Side-chain swaps in a minibinder against ATG10

The target was the ubiquitin-like-conjugating enzyme ATG10 from Cucujiformia.

Target sequence: MDSNQTLTIDEFNLSIENIIKISNDILDGWTLHVNKENDNGKYITKKSTISIEEPGKGNPITLTYEHHVVFSLSYSVPMICFNVWKADGSVLSMEEYLNINQNFDDSNMYNTITQLDHPVLCRPFLTLHPCKTQEIIEPFLSTSKNPVISWLTVVSSYVHLKILEEYIKHC

Starting binder, 70 residues: DYSNAYQLASYFLLRFQREDPSAEDSDEVVDDFLKALRSFLGDSDSDDEEEIEKVSRFFRRQLSFIRRFQ

Backbone model:
């Protein structure tokens, strides 16, 4: 019984620790979190601010994102979880997030962003649905020094996460 | 600068997402990648053509996840 190769949590932990090393060198804002009470509790976060134009309004709005890259034991893949705040500090709901994105009527977008519990924090987050993650990351598992970086280069635009080109030479 | 074809693919996927909102022309992106891939692998032989086809299928599939190849 041969199984498809999957990312182990030890490989994930090494991958995100290497992301932190790169991030500390280029100062793009990733932070490591370790929960010693949960053996599988390492994840990284990045806060960023973007300006987008609402359709038909012409005025940009400012959104603050906090992206989490965390391992899902149940799916055996990394997950992107995130929160979004408006300029007034209130949290953007799932409905508001979908309404701001001009592709909300696209069935791929509705299947791509969902709300799931954060695997470590055990609270609901906006989440890039993990169902396609194994398909995306699997070819990188044997060819990349850092499959988490490789996966992020494919999926980051869905969640408005900027990945600097400097990361590519490390994968 | 890149050590394998999948790093090259990742570079093109990242550029596509960042540089041009009007890059609806996915065929142009694929053609640019394939030209770069052939140059990266050098003169082809039968093993290189098999690798080109494998990496090309990978690139098109990954591009489809970016929503422009739905």
């Amino acid at each position: 019984m041969d199984s498809n190769q999957t990312l182990t949590i030890d490989e994930f932990n090494l991958s995100i620790e290497n992301i932190i090393k790169i991030s500390n060198d280029i100062l793009d804002g990733w932070t490591l979190h370790v929960n010693k009470e949960n053996d599988n509790g390492k994840y990284i976060t990045k806060k960023s601010t973007i300006s987008i134009e609402e359709p038909g309004k012409g005025n940009p709005i400012t959104l603050t994102y906090e992206h989490h890259v965390v391992f899902s034991l149940s799916y055996s893949v990394p997950m992107i979880c995130f929160n979004v705040w408006k300029a007034d500090g209130s949290v953007l709901s799932m409905e508001e997030y979908l309404n701001i994105n001009q592709n909300f009527d696209d069935s791929n977008m509705y299947n791509t962003i969902t709300q799931l519990d954060h695997p470590v924090l055990c609270r609901p987050f906006l989440t890039l649905h993990p169902c396609k993650t194994q398909e995306i990351i699997e070819p990188f598992l044997s060819t990349s020094k850092n499959p988490v970086i490789s996966w992020l280069t494919v999926v980051s635009s869905y969640v408005h996460l900027k990945i600097l080109e400097e990361y590519i030479k490390h994968c | 600068d890149y050590s394998n074809a999948y790093q090259l693919a990742s570079y093109f996927l990242l550029r596509f997402q960042r540089e041009d909102p009007s890059a609806e022309d996915s065929d142009e992106v694929v053609d640019d990648f394939l030209k770069a891939l052939r140059s990266f692998l050098g003169d082809s032989d039968s093993d290189d053509e098999e690798e080109i086809e494998k990496v090309s299928r990978f690139f098109r599939r990954q591009l489809s996840f970016i929503r422009r190849f739905q």

All structures and binding outcomes described here were predicted by computation, and none was measured at the bench.

The first step swapped the binder's Tyr11 to His and Ile66 to Phe, and ranked far worse than the starting design, which served as the reference. Tyr11, on helix 1, had rested against the target's Glu165 and Ile168, while Ile66, on helix 3, had grazed Val154 and Tyr158. The variant could not be placed reliably on the target. A smaller, more polar ring at 11 or crowding at 66 could have been responsible.

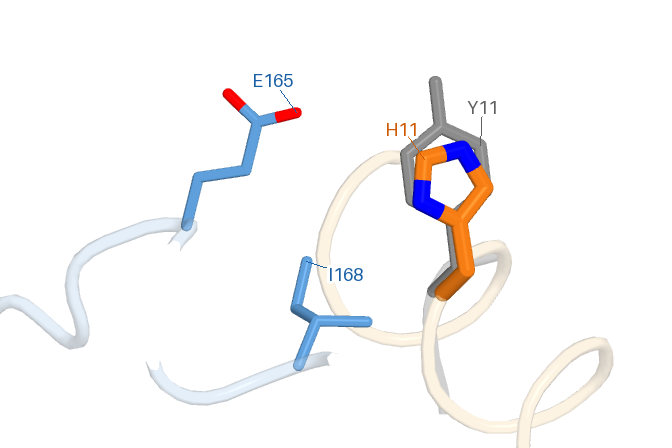
Binder Tyr11 to His beside target Glu165 and Ile168, with the old side chain gray, the new one orange and target residues blue. Throughout, dashed lines are the polar contacts of just the one model drawn; the text follows the consensus of the predictions, so the two can differ.

Next came Tyr2 to Ile, Ser10 to Asp and Gln70 to Asn, which together came out far behind in the prediction. Tyr2, in the binder's opening loop, had covered target Ile168, and Ser10, on helix 1, had met target Thr153. Gln70 had no lasting partner. No dependable complex emerged, perhaps because a carboxylate at 10 was costly to bury.

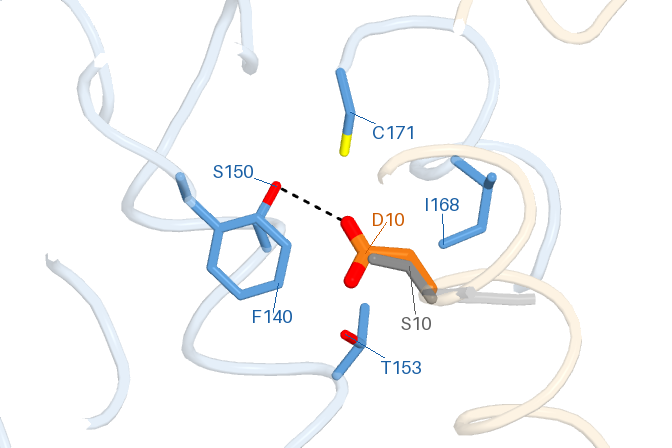
Binder Ser10 to Asp among target Phe140, Ser150, Thr153, Ile168 and Cys171.

Swapping Ser10 to Leu and Val30 to Thr was predicted to impair binding. Leucine reached beyond target Thr153 to Phe140, Ser150 and Cys171, while position 30, on helix 2, stayed clear of the interface. However, binder Gln17 no longer packed against target Ser157, and binder Gln62 lost its hydrogen bond to the backbone of target Ile136. Those losses, or threonine's weaker preference for a helix, may have outweighed the added packing.

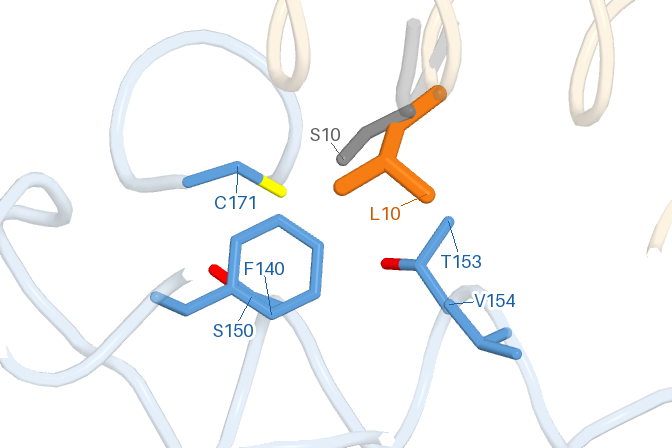
Binder Ser10 to Leu among target Phe140, Ser150, Thr153, Val154 and Cys171.

With Glu50 to Arg and Arg67 to Ile, both on helix 3, the binder ranked far worse. Neither original residue had held a steady contact, yet the variant found no convincing position on the target. The contacts did not explain this result.

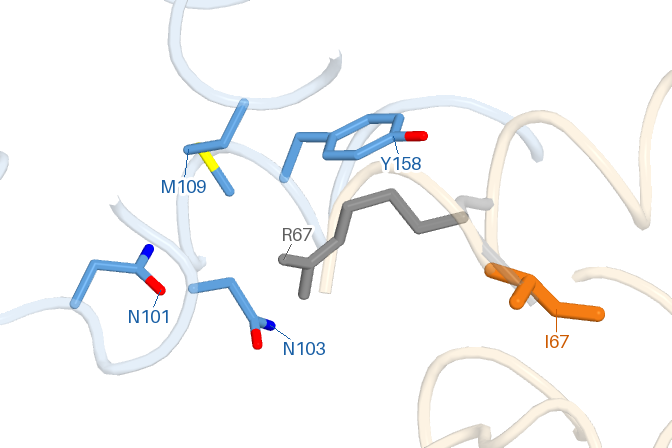
Binder Arg67 to Ile, overlaid on the earlier pose, with target Asn101, Asn103, Met109 and Tyr158.

A step pairing Ser10 to Lys with Arg67 to Leu also came out far behind. It put a long, charged side chain where a small serine had fitted against target Thr153, and the modelled complex became uncertain. Lysine may have suited that largely nonpolar neighborhood poorly, though the swap at 67 could have contributed.

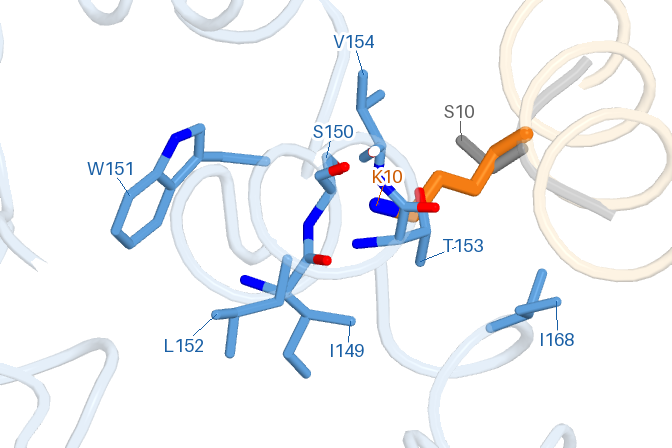
Binder Ser10 to Lys, overlaid on the earlier pose, with target residues including Ser150, Thr153, Val154 and Ile168.

Tyr6 to Lys and Phe58 to Tyr were together predicted to impair binding severely. On helix 1, Tyr6 had leaned on target Thr143, and on helix 3, Phe58 had lain against target Pro139 and Phe140. With no trustworthy pose to inspect, both the loss of a ring at 6 and a new hydroxyl beside nonpolar residues at 58 remained possible causes.

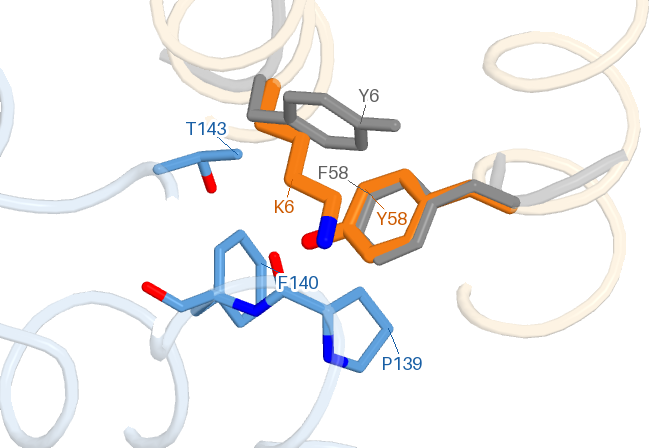
Binder Phe58 to Tyr and Tyr6 to Lys, overlaid on the earlier pose, with target Pro139, Phe140 and Thr143.

The following step combined Leu14 to Phe, Ile66 to Met and Gln70 to Arg, and ranked worse. On helix 1, the new ring kept leucine's contacts with target Glu165 and Ile168 but traded Ile163 for Leu164. Met66 settled against target Val154, and Arg70 brushed target Phe104. Binder Ser10 gained target Cys171, while binder Tyr2 let go of Ile168, suggesting that added bulk had shifted the seating of helix 1.

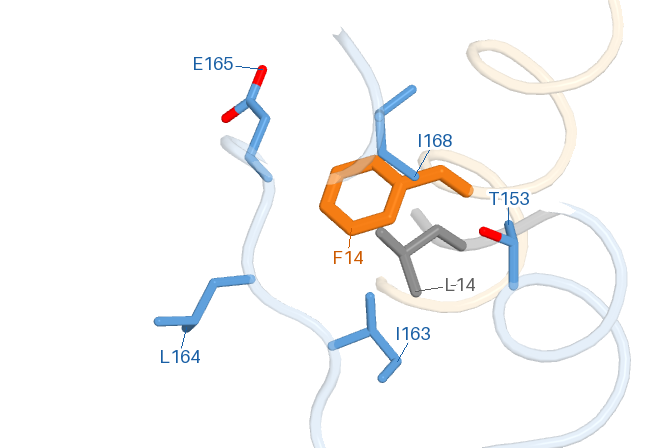
Binder Leu14 to Phe with target Thr153, Ile163, Leu164, Glu165 and Ile168.

Tyr2 to Asn, Leu13 to Ala and Phe65 to Met left the design far behind in the prediction. Phe65, on helix 3, had covered target Glu135 and Ile136, Tyr2 had met Ile168, and Leu13 had lightly touched Thr153 and Val154. Each swap removed a ring or nonpolar bulk, and the combined loss may explain why no clear binding mode remained.

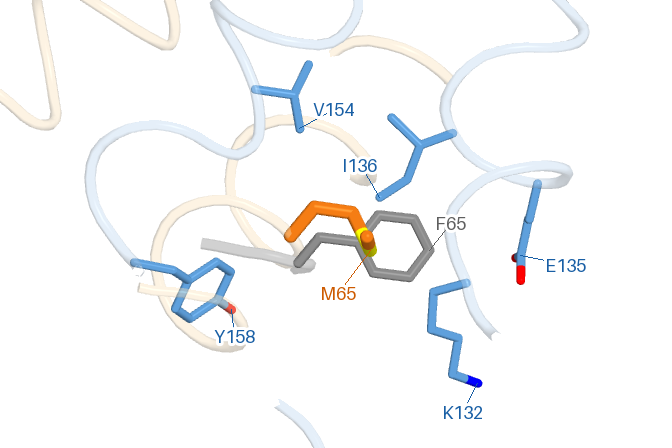
Binder Phe65 to Met, overlaid on the earlier pose, with target Lys132, Glu135, Ile136, Val154 and Tyr158.

Changing Arg61 to Ile and Ile66 to Asp likewise ranked far worse. Both helix 3 residues had made only glancing contacts, Arg61 with target Glu135 and Pro139, and Ile66 with Val154 and Tyr158. The variant's placement was unreliable, possibly because aspartate brought a charge to a nonpolar surface and also favors helices poorly.

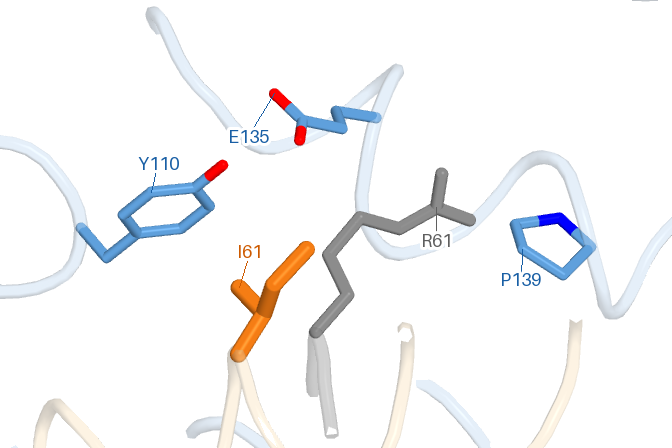
Binder Arg61 to Ile with target Tyr110, Glu135 and Pro139.

Leu34 to Glu and Phe69 to Met were together predicted to improve binding. Near the end of helix 3, Phe69 had lacked a steady partner, whereas Met69 lay against target Tyr110, Val154 and Val155 and made a backbone hydrogen bond to Asn111. Binder Phe65 and Arg68 also gained target Tyr110, and binder Arg61 closed onto Pro139, although Phe65 lost its backbone hydrogen bond to target Tyr158. Flexible methionine plausibly fitted where a rigid ring could not, but Glu34, off the interface on helix 2, may have helped too. This design became the reference.

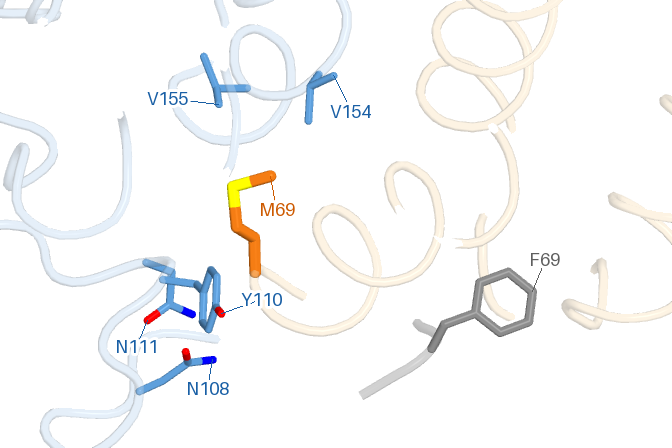
Binder Phe69 to Met, with the old binder overlaid on the new pose, beside target Asn108, Tyr110, Asn111, Val154 and Val155.

On that background, Ser10 to Leu with Asp43 to Ala came out ahead. Serine had only skimmed target Phe140, Thr153, Ile168 and Cys171, but leucine packed against them all and Ser150, apparently filling a mostly hydrophobic hollow. Binder Leu14 also gained target Thr153, while loop position 43 stayed out of contact. Leu10 had ranked worse alongside Thr30, so its value seemed to depend on the rest of the binder. Both swaps entered the reference.

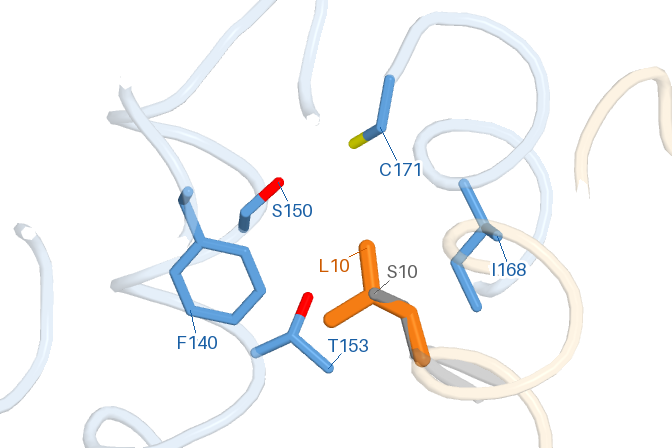
Binder Ser10 to Leu among target Phe140, Ser150, Thr153, Ile168 and Cys171.

The binder ranked worse after Tyr2 to Thr and Arg18 to Gln. Threonine gave up the ring's contact with target Ile168, although binder Tyr11 picked that residue up. Arg18, on helix 1, had by then formed a salt bridge with target Glu165, whereas neutral glutamine merely brushed Ile163. Either loss could have accounted for the setback.

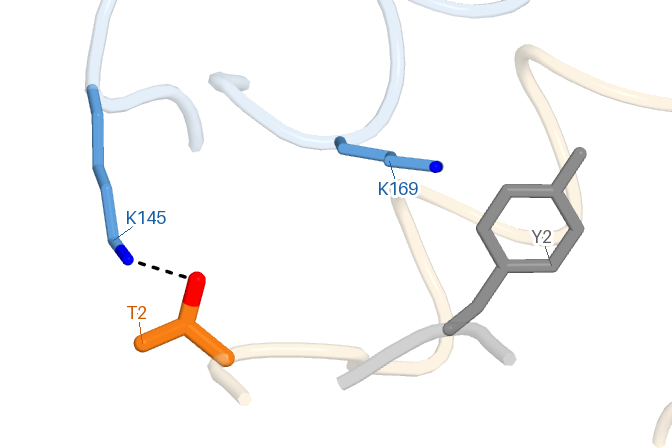
Binder Tyr2 to Thr, with the old binder overlaid on the new pose, beside target Lys145 and Lys169.

Asp20 to Gly, in a binder loop, and Ser39 to Glu, on helix 2, left the prediction essentially unchanged. Neither position engaged the target steadily before or after, and the reference stayed as it was.

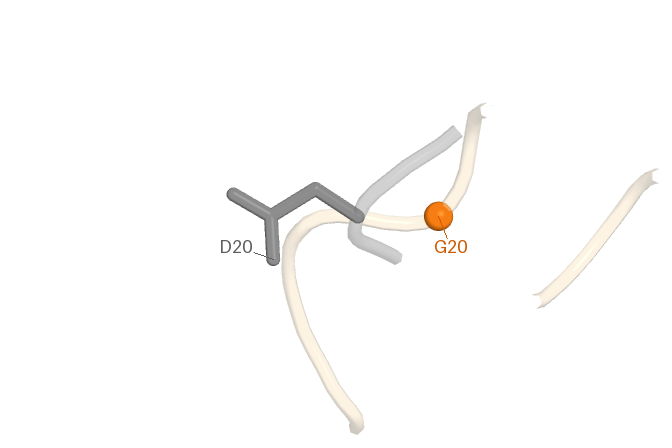
Binder Asp20 to Gly, with no target residue near enough to draw.

A step combining Arg18 to Asp, Phe58 to Val and Arg67 to Ile ranked better. Reversing the charge at 18 replaced the salt bridge to target Glu165 with one to Lys162, whose like charge had sat close to Arg18 in the starting design. Val58 kept target Pro139 but released Phe140, and binder Gln62 gained target Val154. Ile67 had no steady contact, so a swap that had fared badly alongside Arg50 was tolerated here. Binder Leu10, Phe65 and Arg68 lost contacts with target Ile168, Tyr110 and Asn108, respectively. Better charge matching or an easier fit for helix 3 may have compensated, but no swap was isolated. All three passed into the reference.

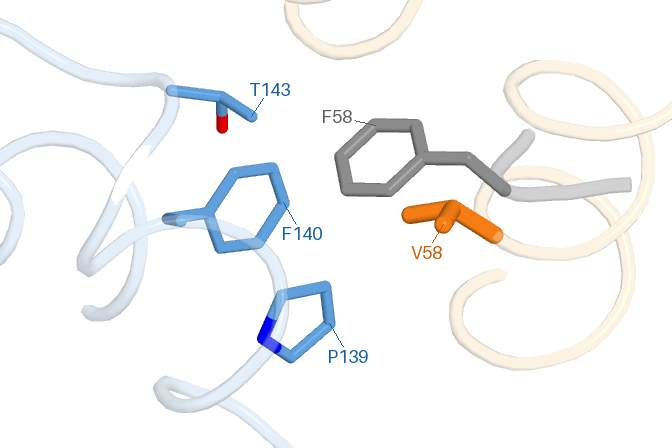
Binder Phe58 to Val with target Pro139, Phe140 and Thr143.

Asp18 to Trp, Arg61 to Gln and Met69 to Ala came out about level with that reference. Tryptophan gave up the salt bridge but spread across target Ser156, Ser157, His160, Leu161 and Lys162, hydrogen bonding to Ser156. Gln61 lost a faint contact with target Glu135. Met69 had by then moved against target Tyr158, which alanine also reached. Broad packing may have offset the lost ion pair, and the swaps were not kept.

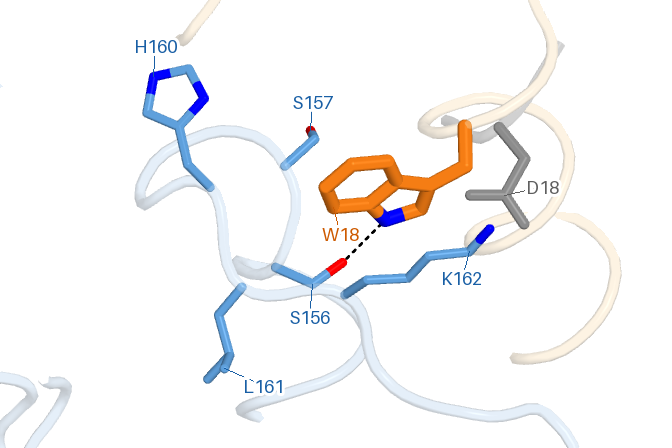
Binder Asp18 to Trp with target Ser156, Ser157, His160, Leu161 and Lys162.

Two swaps on helix 2, Asp32 to Glu and Ser39 to Glu, made no appreciable difference to the ranking. Both sites remained away from the target. Binder Gln7 and Leu10 picked up target Ile168, and binder Arg68 met Tyr110, without evident benefit, so the reference stood.

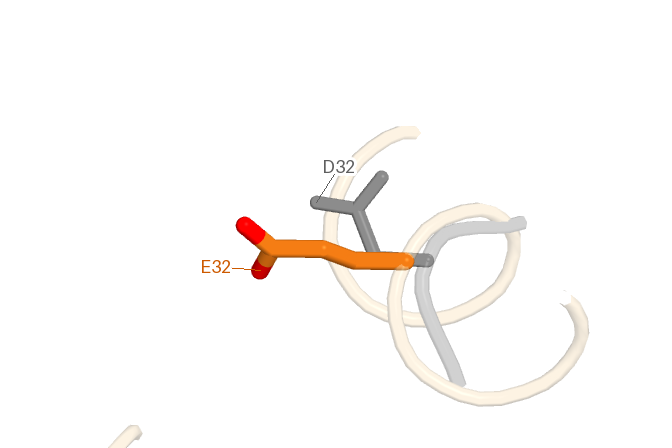
Binder Asp32 to Glu, with no target residue close enough to show.

Leu14 to Asp together with Gln62 to Arg was predicted to impair binding greatly. Leu14 had nestled among target Thr153, Glu165 and Ile168. Gln62, on helix 3, had hydrogen bonded to the backbone of target Ile136 while lying against Phe140 and Val154. No credible pose survived. Aspartate probably sacrificed nonpolar packing and repelled Glu165, while arginine may have been too long and too charged for the glutamine's niche.

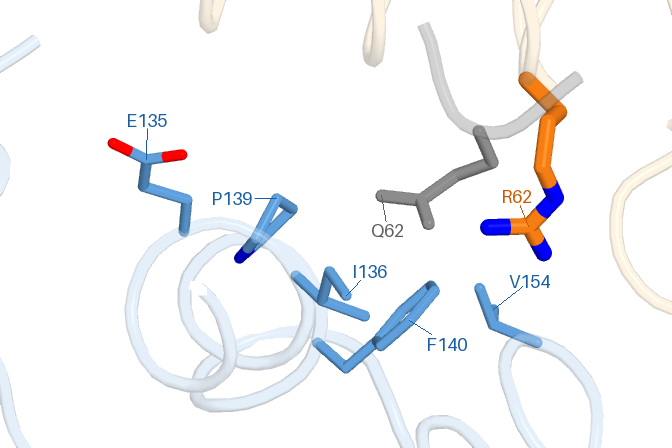
Binder Gln62 to Arg with target Glu135, Ile136, Pro139, Phe140 and Val154.

With Gln17 to Ala and Asp18 to Leu, the design ranked about the same and was not adopted. Gln17, on helix 1, had hydrogen bonded to target Ser157 and the backbone of Thr153, whereas alanine scarcely reached Ser157. Leu18 lost the bridge to target Lys162, while binder Gln7 and Leu10 gained Ile168. These polar bonds may have been worth little on balance, as is common where water competes for them.

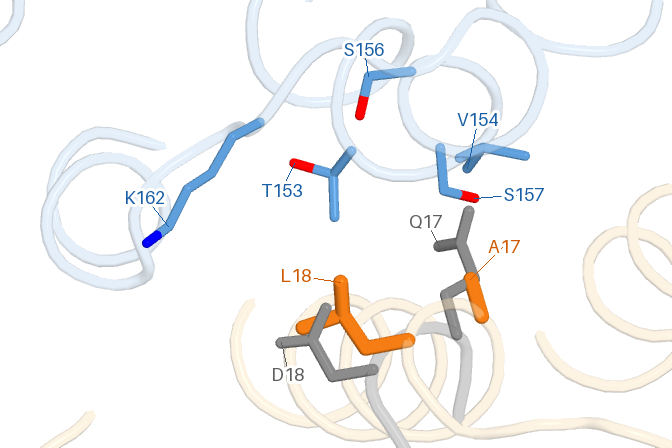
Binder Gln17 to Ala and Asp18 to Leu with target Thr153, Val154, Ser156, Ser157 and Lys162.

The best design overall carried Ser10 to Leu, Arg18 to Asp, Leu34 to Glu, Asp43 to Ala, Phe58 to Val, Arg67 to Ile and Phe69 to Met. It ranked far better than the start, and its interface was predicted with confidence.

Final binder: DYSNAYQLALYFLLRFQDEDPSAEDSDEVVDDFEKALRSFLGASDSDDEEEIEKVSRVFRRQLSFIIRMQ

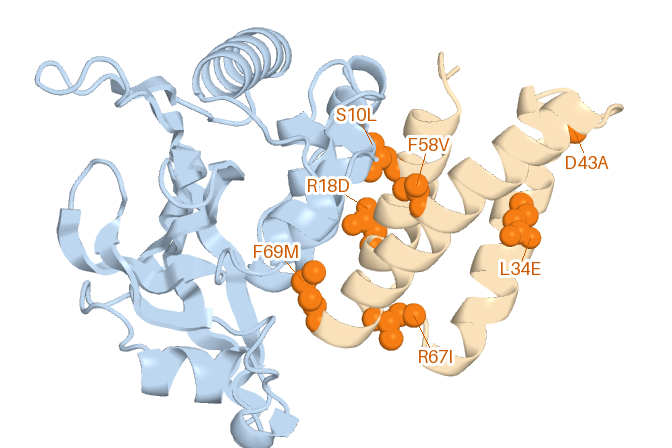
The whole final complex, with the target pale blue, the binder pale orange and side chains that differ from the start as orange spheres.

Against this target, the predictions favored a mostly nonpolar face built from binder helices 1 and 3. On helix 1, that meant leucines at 10 and 14 over target Phe140, Thr153, Ile168 and Cys171, flanked by tyrosines at 2, 6 and 11, although Leu10 came out ahead in only one of its two settings. On helix 3, it meant valine at 58 against target Pro139, glutamine at 62 bonding to the backbone of Ile136, phenylalanine at 65 over Glu135 and Ile136, and isoleucine at 66 against Val154. At binder position 69, a flexible or small nonpolar residue suited the site by target Tyr158.

The predictions were more permissive at binder positions 17 and 18, where aspartate paired with target Lys162 but variants with uncharged residues ranked similarly. They disfavored designs with charges at binder positions 10, 14, 62 or 66, new aromatic bulk at 14 or 66, tyrosine at 58, or replacements for the rings at 2, 6, 11 and 65. Because every step combined swaps, these preferences remained inferences about individual positions.